Researcher: The target is a DUF1738 domain-containing protein from Pseudomonas, possibly just one domain of it.

Target sequence: MAALTAKQKKEYAGESNQNVSDFLAERVEKIFSKIDDCEYKNIWSHPVFSMPYKNLASGTMYNLENSLLLQDSAFEKGYGTSYYLTAKQGFAEGLSNKGEKSHCIIKRFGVPVGYAKDQQEPGLENDGEGKAKAIYIPAAKLTAVFNIAQFTGELPEKFKSRLNTQTPKATPEELETVYQAVLETMPIRLVRVIGSNHYRPAADVIVMNPSNVFKSRLHELNTLLHEVSHSYGHESRKNRISLRDYGKDDKHRAYEELVANLSAQSVIKHLDVTIDPHTREELDKGFMDNHTAYDVSWTRNNLKPADVMKAAHDADRTANPIIYEVVTNLTAKYKANPELPLNPTIKEMVIARISSESKHELENEGPKKPYKKSTYKRK

Starting minibinder: MEITEEEFREAFDRVMNSEDIGLFYDLESLLHNPIEEVTEAFLEGDKVYFRTEKGRYFVKDLDDF

In silico complex, binder last:
Amino acid sequence: MAALTAKQKKEYAGESNQNVSDFLAERVEKIFSKIDDCEYKNIWSHPVFSMPYKNLASGTMYNLENSLLLQDSAFEKGYGTSYYLTAKQGFAEGLSNKGEKSHCIIKRFGVPVGYAKDQQEPGLENDGEGKAKAIYIPAAKLTAVFNIAQFTGELPEKFKSRLNTQTPKATPEELETVYQAVLETMPIRLVRVIGSNHYRPAADVIVMNPSNVFKSRLHELNTLLHEVSHSYGHESRKNRISLRDYGKDDKHRAYEELVANLSAQSVIKHLDVTIDPHTREELDKGFMDNHTAYDVSWTRNNLKPADVMKAAHDADRTANPIIYEVVTNLTAKYKANPELPLNPTIKEMVIARISSESKHELENEGPKKPYKKSTYKRK
Amino acid sequence: MEITEEEFREAFDRVMNSEDIGLFYDLESLLHNPIEEVTEAFLEGDKVYFRTEKGRYFVKDLDDF
Repeated sequence: MAALTAKQKKEYAGESNQNVSDFLAERVEKIFSKIDDCEYKNIWSHPVFSMPYKNLASGTMYNLENSLLLQDSAFEKGYGTSYYLTAKQGFAEGLSNKGEKSHCIIKRFGVPVGYAKDQQEPGLENDGEGKAKAIYIPAAKLTAVFNIAQFTGELPEKFKSRLNTQTPKATPEELETVYQAVLETMPIRLVRVIGSNHYRPAADVIVMNPSNVFKSRLHELNTLLHEVSHSYGHESRKNRISLRDYGKDDKHRAYEELVANLSAQSVIKHLDVTIDPHTREELDKGFMDNHTAYDVSWTRNNLKPADVMKAAHDADRTANPIIYEVVTNLTAKYKANPELPLNPTIKEMVIARISSESKHELENEGPKKPYKKSTYKRK
Repeated sequence: MEITEEEFREAFDRVMNSEDIGLFYDLESLLHNPIEEVTEAFLEGDKVYFRTEKGRYFVKDLDDF
């Protein structure tokens, strides 16, 4: 049978996209209506929002869009955990979700429809000439997940440690290691001046108070990540309109501040930089009392629900390169000094990166199988 | 798991020649830390193949996201 045509693939993507769009519009509007009722705890300021929402089997943190959806589901149902599984993942561990209704998340993807028209002409025999660039159509679909509270059966021992309510403390040295990696990988320089903490887009510089003004290294790191997140919006980097137009009106300012807050929170959650219960409580309170409460009030006055979901997307696009560069820096340092102080979460990431690199190098050192097929290149 | 460009393109060619719709994911929905921005992604069965802006290639189980 013949492969699907580009037209058939476009029709599929269009139907799937509409289904997701309808779902998202309903859910976001419902979440926002709860906020507007005044008596509902603001989902943005609730302590559960400060928890990372993760797939229990893979350990992967959900993106901010899906985290909001799953957080709302956890509030509605009273789940005491932020961990989710697919039905297939739960069944693979001998668990049952009989009688339970799933919660939807959004998987965003593309549908490959062909290669660019301007392929390179045939070239030398073994290189196959220039490489064609793949063409994709954006698509999205709903996927079903279940909170672990919806499963019955014995959780495997390997997962029980992830549900421990007591978080291991990072040492001051481990926190310092992360802080230095952020300083070394951020795209621009820091200037220390008593006053306010801010990013100046025109000069492309971060200005922060001296370190001794901050309550703790963790508070300083949080502030630094907020300003670094603004710096990623610069024209030469992610080129966010909300940063460019920051001074034009309160809407662009509110949007940009929301992006920076969500991005800094995401980096902190991914790197698990909380040191001890009192410091973690202070950071969480700081987000709820100053940033998150401010963001909710500012958001309600200036942003629509759809703008909040866009800001979550921009925040992920900002946090991901920050995390990537930090782990890259720490991987190089760890290779040079295996005694480098790394918290368990970061150490796992570094070791996985090294293991993947070693596997890749070994696979590439042997004879490569010839691949005579034209490969893409150019547009 | 990180893969070669050849493995990525072979998987893409299989999807392009199949009767099933091939799917790929936006990085913001799929990133496992510490992945940079995804520039290409597609689905083959239960596997997600993706390329990042720094030219690295990966495959992961769809359920892991």

Modeller: All structures and binding outcomes here are computed predictions, and none has been measured.

Researcher: What happens with asparagine in place of both Asp26 and Glu40 on the binder?

Modeller: Asp26 pairs backbone to backbone with the target's Arg108, and Glu40 hydrogen-bonds to its Tyr136. Predicted binding is essentially unchanged, so the starting design remains the running best. The binder shifts, and both asparagines only graze the target. New contacts elsewhere, such as the binder's Pro34 with the target's Met349, may offset the losses.

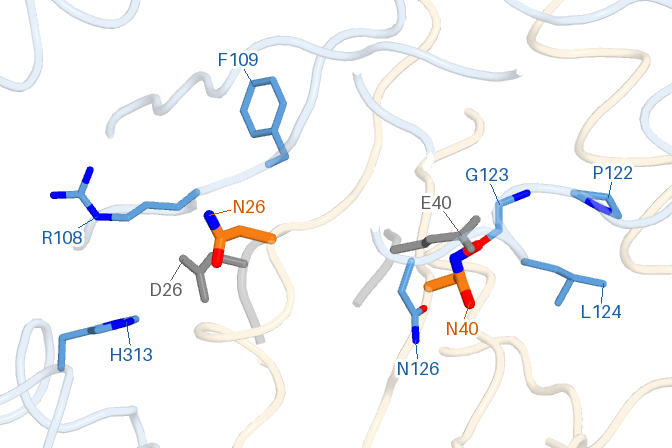
Asparagine in place of Asp26 and Glu40 near the target's Arg108, Phe109 and Leu124, with old side chains gray, new ones orange and target residues blue. Throughout, dashed lines are the polar contacts of just the one model drawn; the text follows the consensus of the predictions, so the two can differ.

Researcher: And asparagine in place of the binder's Asp46?

Modeller: Asp46 forms a salt bridge with the target's Lys88. This variant is expected to be a weaker binder and is set aside. It has no reliable modelled placement on the target. Asparagine is similar in size but neutral, which suggests the charge matters.

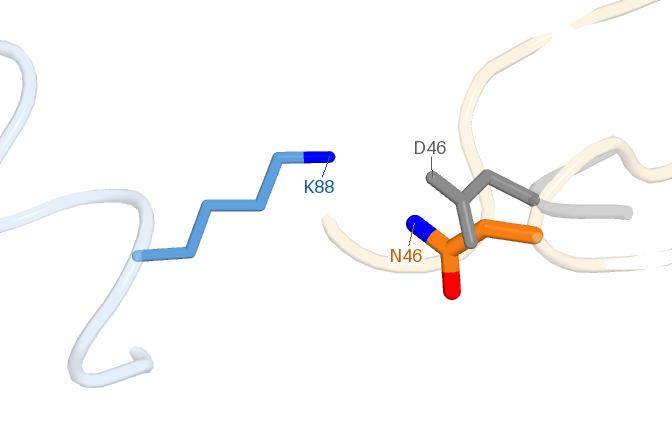
Asparagine in place of Asp46, with the target's Lys88.

Researcher: What about histidine in place of the binder's Glu37?

Modeller: This loop glutamate makes salt bridges with the target's Lys238 and Arg317. Predicted affinity rises, and the variant becomes the running best. His37 lies against the target's Tyr324, a plausible partner for its ring. The whole binder also repositions, so that contact may be only part of the reason.

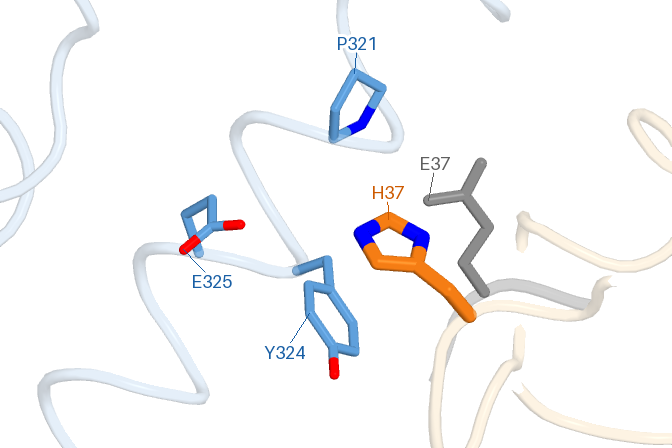
Histidine in place of Glu37 near the target's Pro321, Tyr324 and Glu325, with the old binder laid onto the new pose.

Researcher: How does phenylalanine in place of the binder's Lys54 fare?

Modeller: In the current arrangement, Lys54 forms a salt bridge with the target's Glu357 and touches His360. The modelled interface improves, and the change is carried forward. Phe54 rests along a target helix, against Arg353, Ser356, Glu357 and His360, keeping a backbone hydrogen bond to His360. That broad packing probably outweighs the lost charge pair.

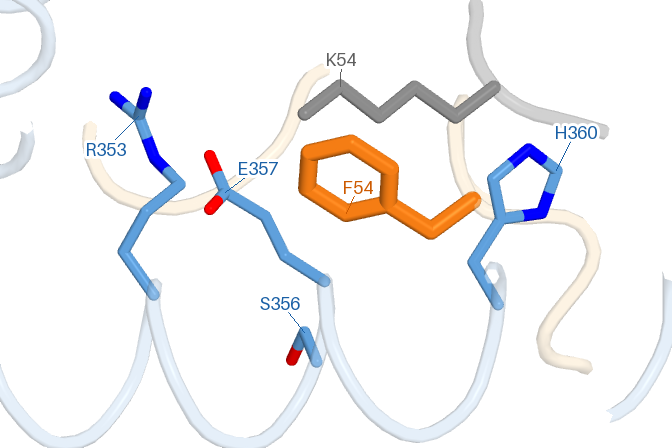
Phenylalanine in place of Lys54, with the target's Arg353, Ser356, Glu357 and His360.

Researcher: What does alanine in place of the binder's Phe12 do?

Modeller: Phe12, in the first helix, leans on the target's Leu124. Computed binding goes down, so phenylalanine stays. Ala12 makes no lasting contact with the target, probably because a methyl group cannot reach the leucine.

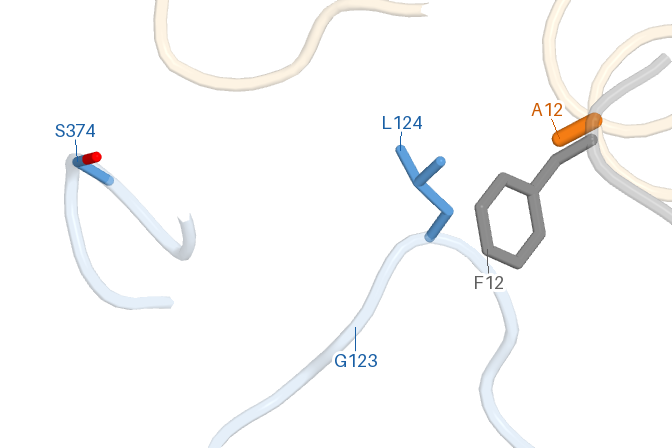
Alanine in place of Phe12, with the target's Gly123, Leu124 and Ser374.

Researcher: Suppose the binder has proline in place of Glu19 and glutamine in place of Leu31.

Modeller: Both sit in loops. Glu19 touches the target's Met1 and hydrogen-bonds to its backbone, while Leu31 has no consistent partner. Predicted binding is improved, making this the running best. Pro19 still touches Met1, and Gln31 reaches the target's Thr60. Proline may stiffen the loop and glutamine may suit a polar neighbour, but their contributions cannot be separated.

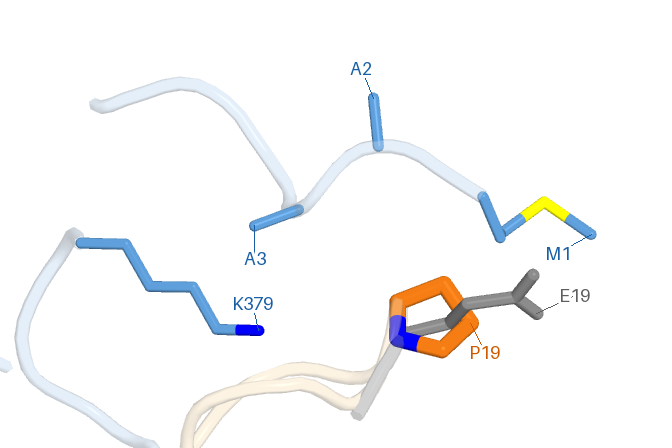
Proline in place of Glu19, with the target's Met1, Ala2 and Ala3.

Researcher: What about valine in place of the binder's Glu28, with leucine in place of Phe65?

Modeller: Glu28 forms a salt bridge with the target's Arg317, and Phe65, at the chain's end, just brushes its Tyr62 and Lys107. Predicted affinity falls, and neither change is kept. Val28 contacts the target's Asp316, Arg317 and Asn320, and the Leu65 backbone hydrogen-bonds to Lys107. Losing the salt bridge is a plausible cause, though either change could be responsible.

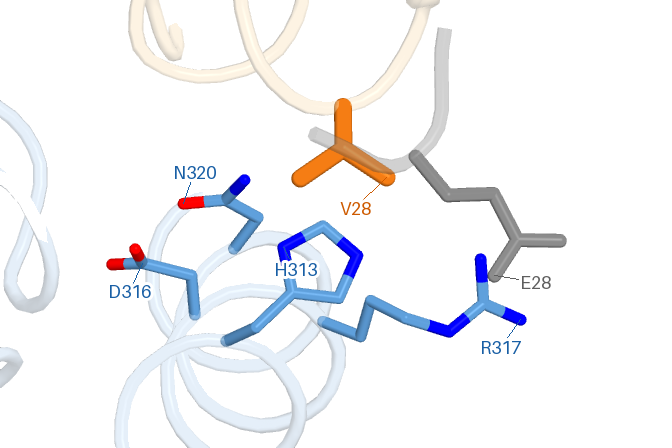
Valine in place of Glu28, with the target's His313, Asp316, Arg317 and Asn320.

Researcher: And arginine in place of the binder's Phe24?

Modeller: Phe24 pairs its backbone with Gly110 in a target strand, and its ring nestles against the target's Pro112, Leu124 and Tyr136. The modelled interface deteriorates, so the running best stands. Arg24 keeps the backbone pairing and hydrogen-bonds to Tyr136, but loses Pro112 and Leu124. A flexible, charged side chain seems a poor substitute for the ring on this largely nonpolar patch.

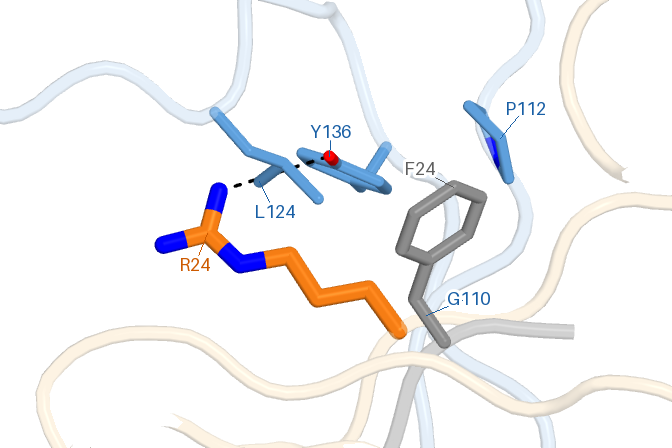
Arginine in place of Phe24, with the target's Gly110, Pro112, Leu124 and Tyr136.

Researcher: What if it is leucine in place of Phe24?

Modeller: That replaces the same ring with a smaller nonpolar group. The variant is expected to be a much weaker binder, and Phe24 stays. Leu24 holds on to the target's Gly110, Pro112 and Tyr136 but misses Leu124. Both replacements suggest that the ring's shape and reach matter, though the contacts do not explain why leucine fares worse than arginine.

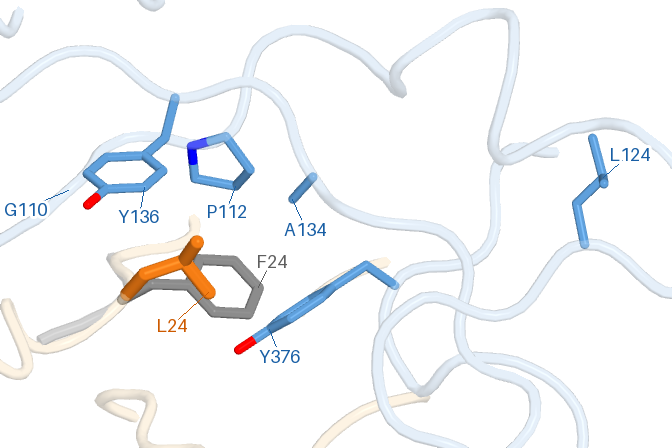
Leucine in place of Phe24, with the target's Gly110, Pro112, Leu124 and Tyr136.

Researcher: How about proline in place of the binder's Phe12, plus leucine in place of Glu53?

Modeller: Phe12 now touches the target's Gly123 and Leu124, and Glu53 hydrogen-bonds to its Tyr324. Computed binding goes down sharply, and both changes are dropped. The binder cannot be placed with any certainty. Proline removes the ring and may distort the helix, while leucine cannot make the side-chain hydrogen bond. Either or both could be at fault.

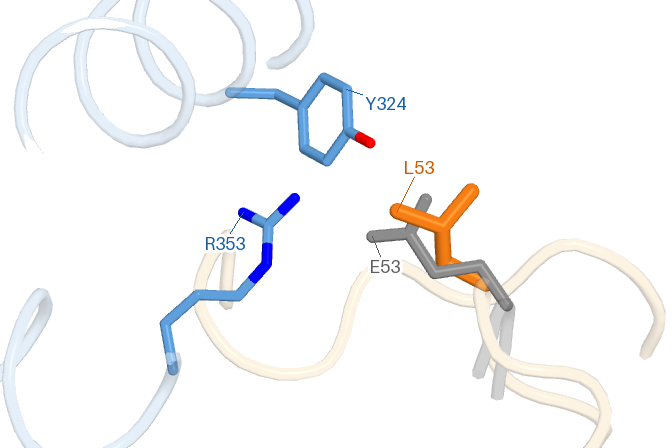
Leucine in place of Glu53, with the target's Tyr324 and Arg353.

Researcher: What comes of arginine in place of the binder's Glu36?

Modeller: This loop glutamate hydrogen-bonds to the target's Ser356. Predicted binding is reduced, so Glu36 remains. Arg36 only skims the target's Tyr324, Arg353 and Ser356. The likely costs are the lost hydrogen bond and a positive charge close to Arg353.

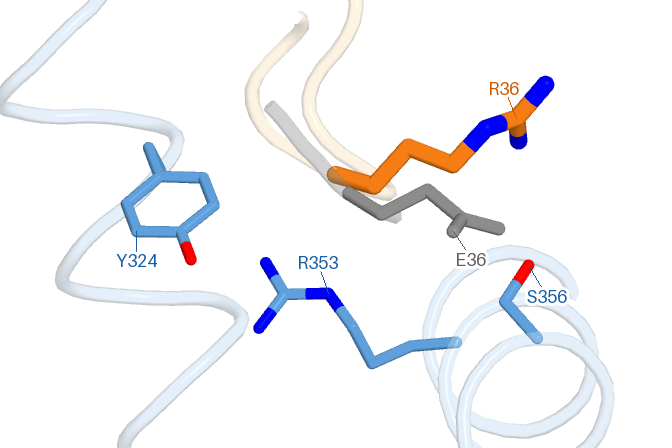
Arginine in place of Glu36, with the target's Tyr324, Arg353 and Ser356.

Researcher: And aspartate in place of the binder's Leu62?

Modeller: Leu62, in the binder's tail, lies against the target's Lys107 and hydrogen-bonds to it through the backbone. Predicted affinity rises, and this becomes the running best. Asp62 keeps that bond and adds a salt bridge to Lys107, which the binder's Tyr25 now also engages. Matching the lysine's charge probably accounts for the gain.

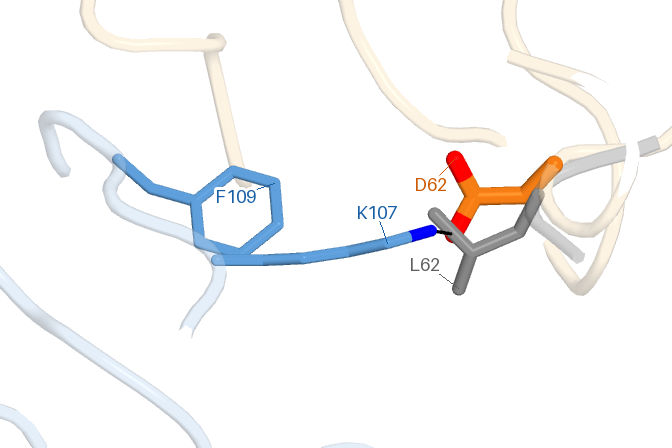
Aspartate in place of Leu62, with the target's Lys107 and Phe109.

Researcher: What about serine in place of the binder's Asp20?

Modeller: Asp20 sits in a loop, scarcely reaching the target's Leu4. Computed binding stays about level, and the running best keeps aspartate. Ser20 makes only glancing contact with the target's Leu4 and Lys9, so neither side chain seems to contribute much.

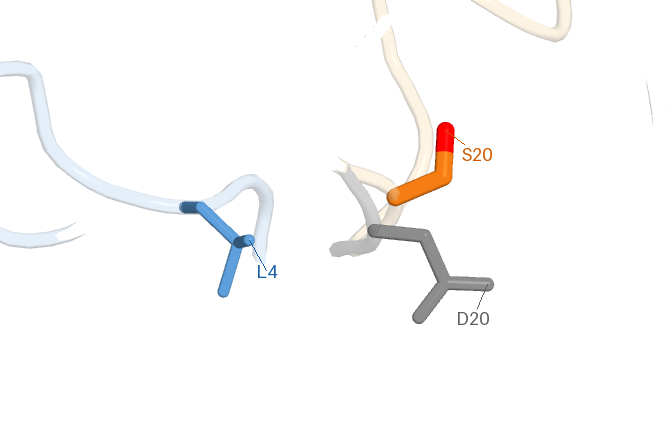
Serine in place of Asp20, with the target's Leu4.

Researcher: What happens with phenylalanine in place of the binder's Met16 and glycine in place of Ile35?

Modeller: Met16, in the first helix, touches the target's Pro112. Ile35 rests on the target's Met349, Ala352 and Arg353, with a backbone hydrogen bond to Arg353. The variant is expected to be a stronger binder, and both changes are kept. Phe16 spreads across the target's Pro112, Tyr115 and Ala134, while Gly35 retains only the backbone bond. The ring may cover its patch better and glycine may let the loop settle, but neither can be credited alone.

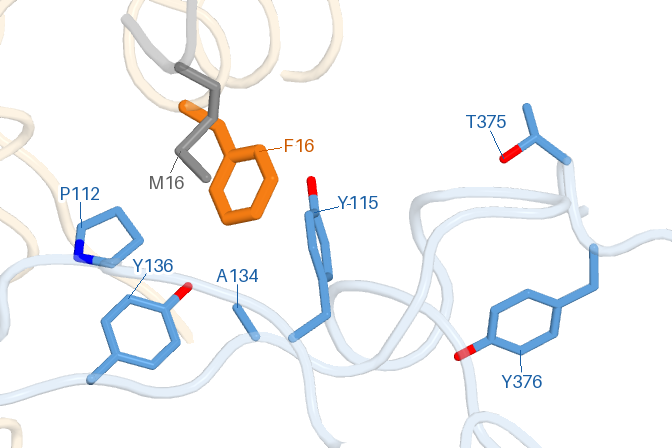
Phenylalanine in place of Met16, with the target's Pro112, Tyr115, Ala134 and Tyr136.

Researcher: Which design is best overall?

Modeller: That last variant, whose predicted binding is greatly improved over the start, with a confidently modelled interface. It carries Phe16, Pro19, Gln31, Gly35, His37, Phe54 and Asp62.

Final sequence: MEITEEEFREAFDRVFNSPDIGLFYDLESLQHNPGEHVTEAFLEGDKVYFRTEFGRYFVKDDDDF

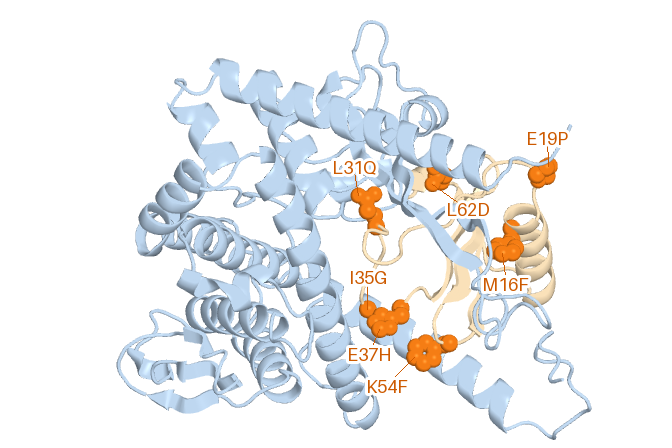
The whole final complex, with the target pale blue, the binder pale orange and side chains that differ from the start as orange spheres.

Researcher: So what does this target want from a binder?

Modeller: The predictions favor a loop that pairs its backbone, at binder positions 24 and 26, with the target's Gly110 and Arg108. They also favor rings on nearby nonpolar surface: the binder's Phe24 on Pro112 and Tyr136, and Phe12 on Leu124. Along the target's helices, rings suit binder position 37, against Tyr324, and position 54, against Arg353 and His360. Phe16, Pro19, Gln31 and Gly35 are supported only as parts of paired changes.

Acidic side chains are favored at binder positions 46 and 62, facing the target's Lys88 and Lys107, and at 36, beside its Ser356. The binder's Glu28 and Glu53 look worth keeping, on less direct evidence, while position 20 appears tolerant. The predictions argue against shrinking Phe12, swapping Phe24 for leucine or arginine, neutralizing Asp46 or reversing the charge of Glu36.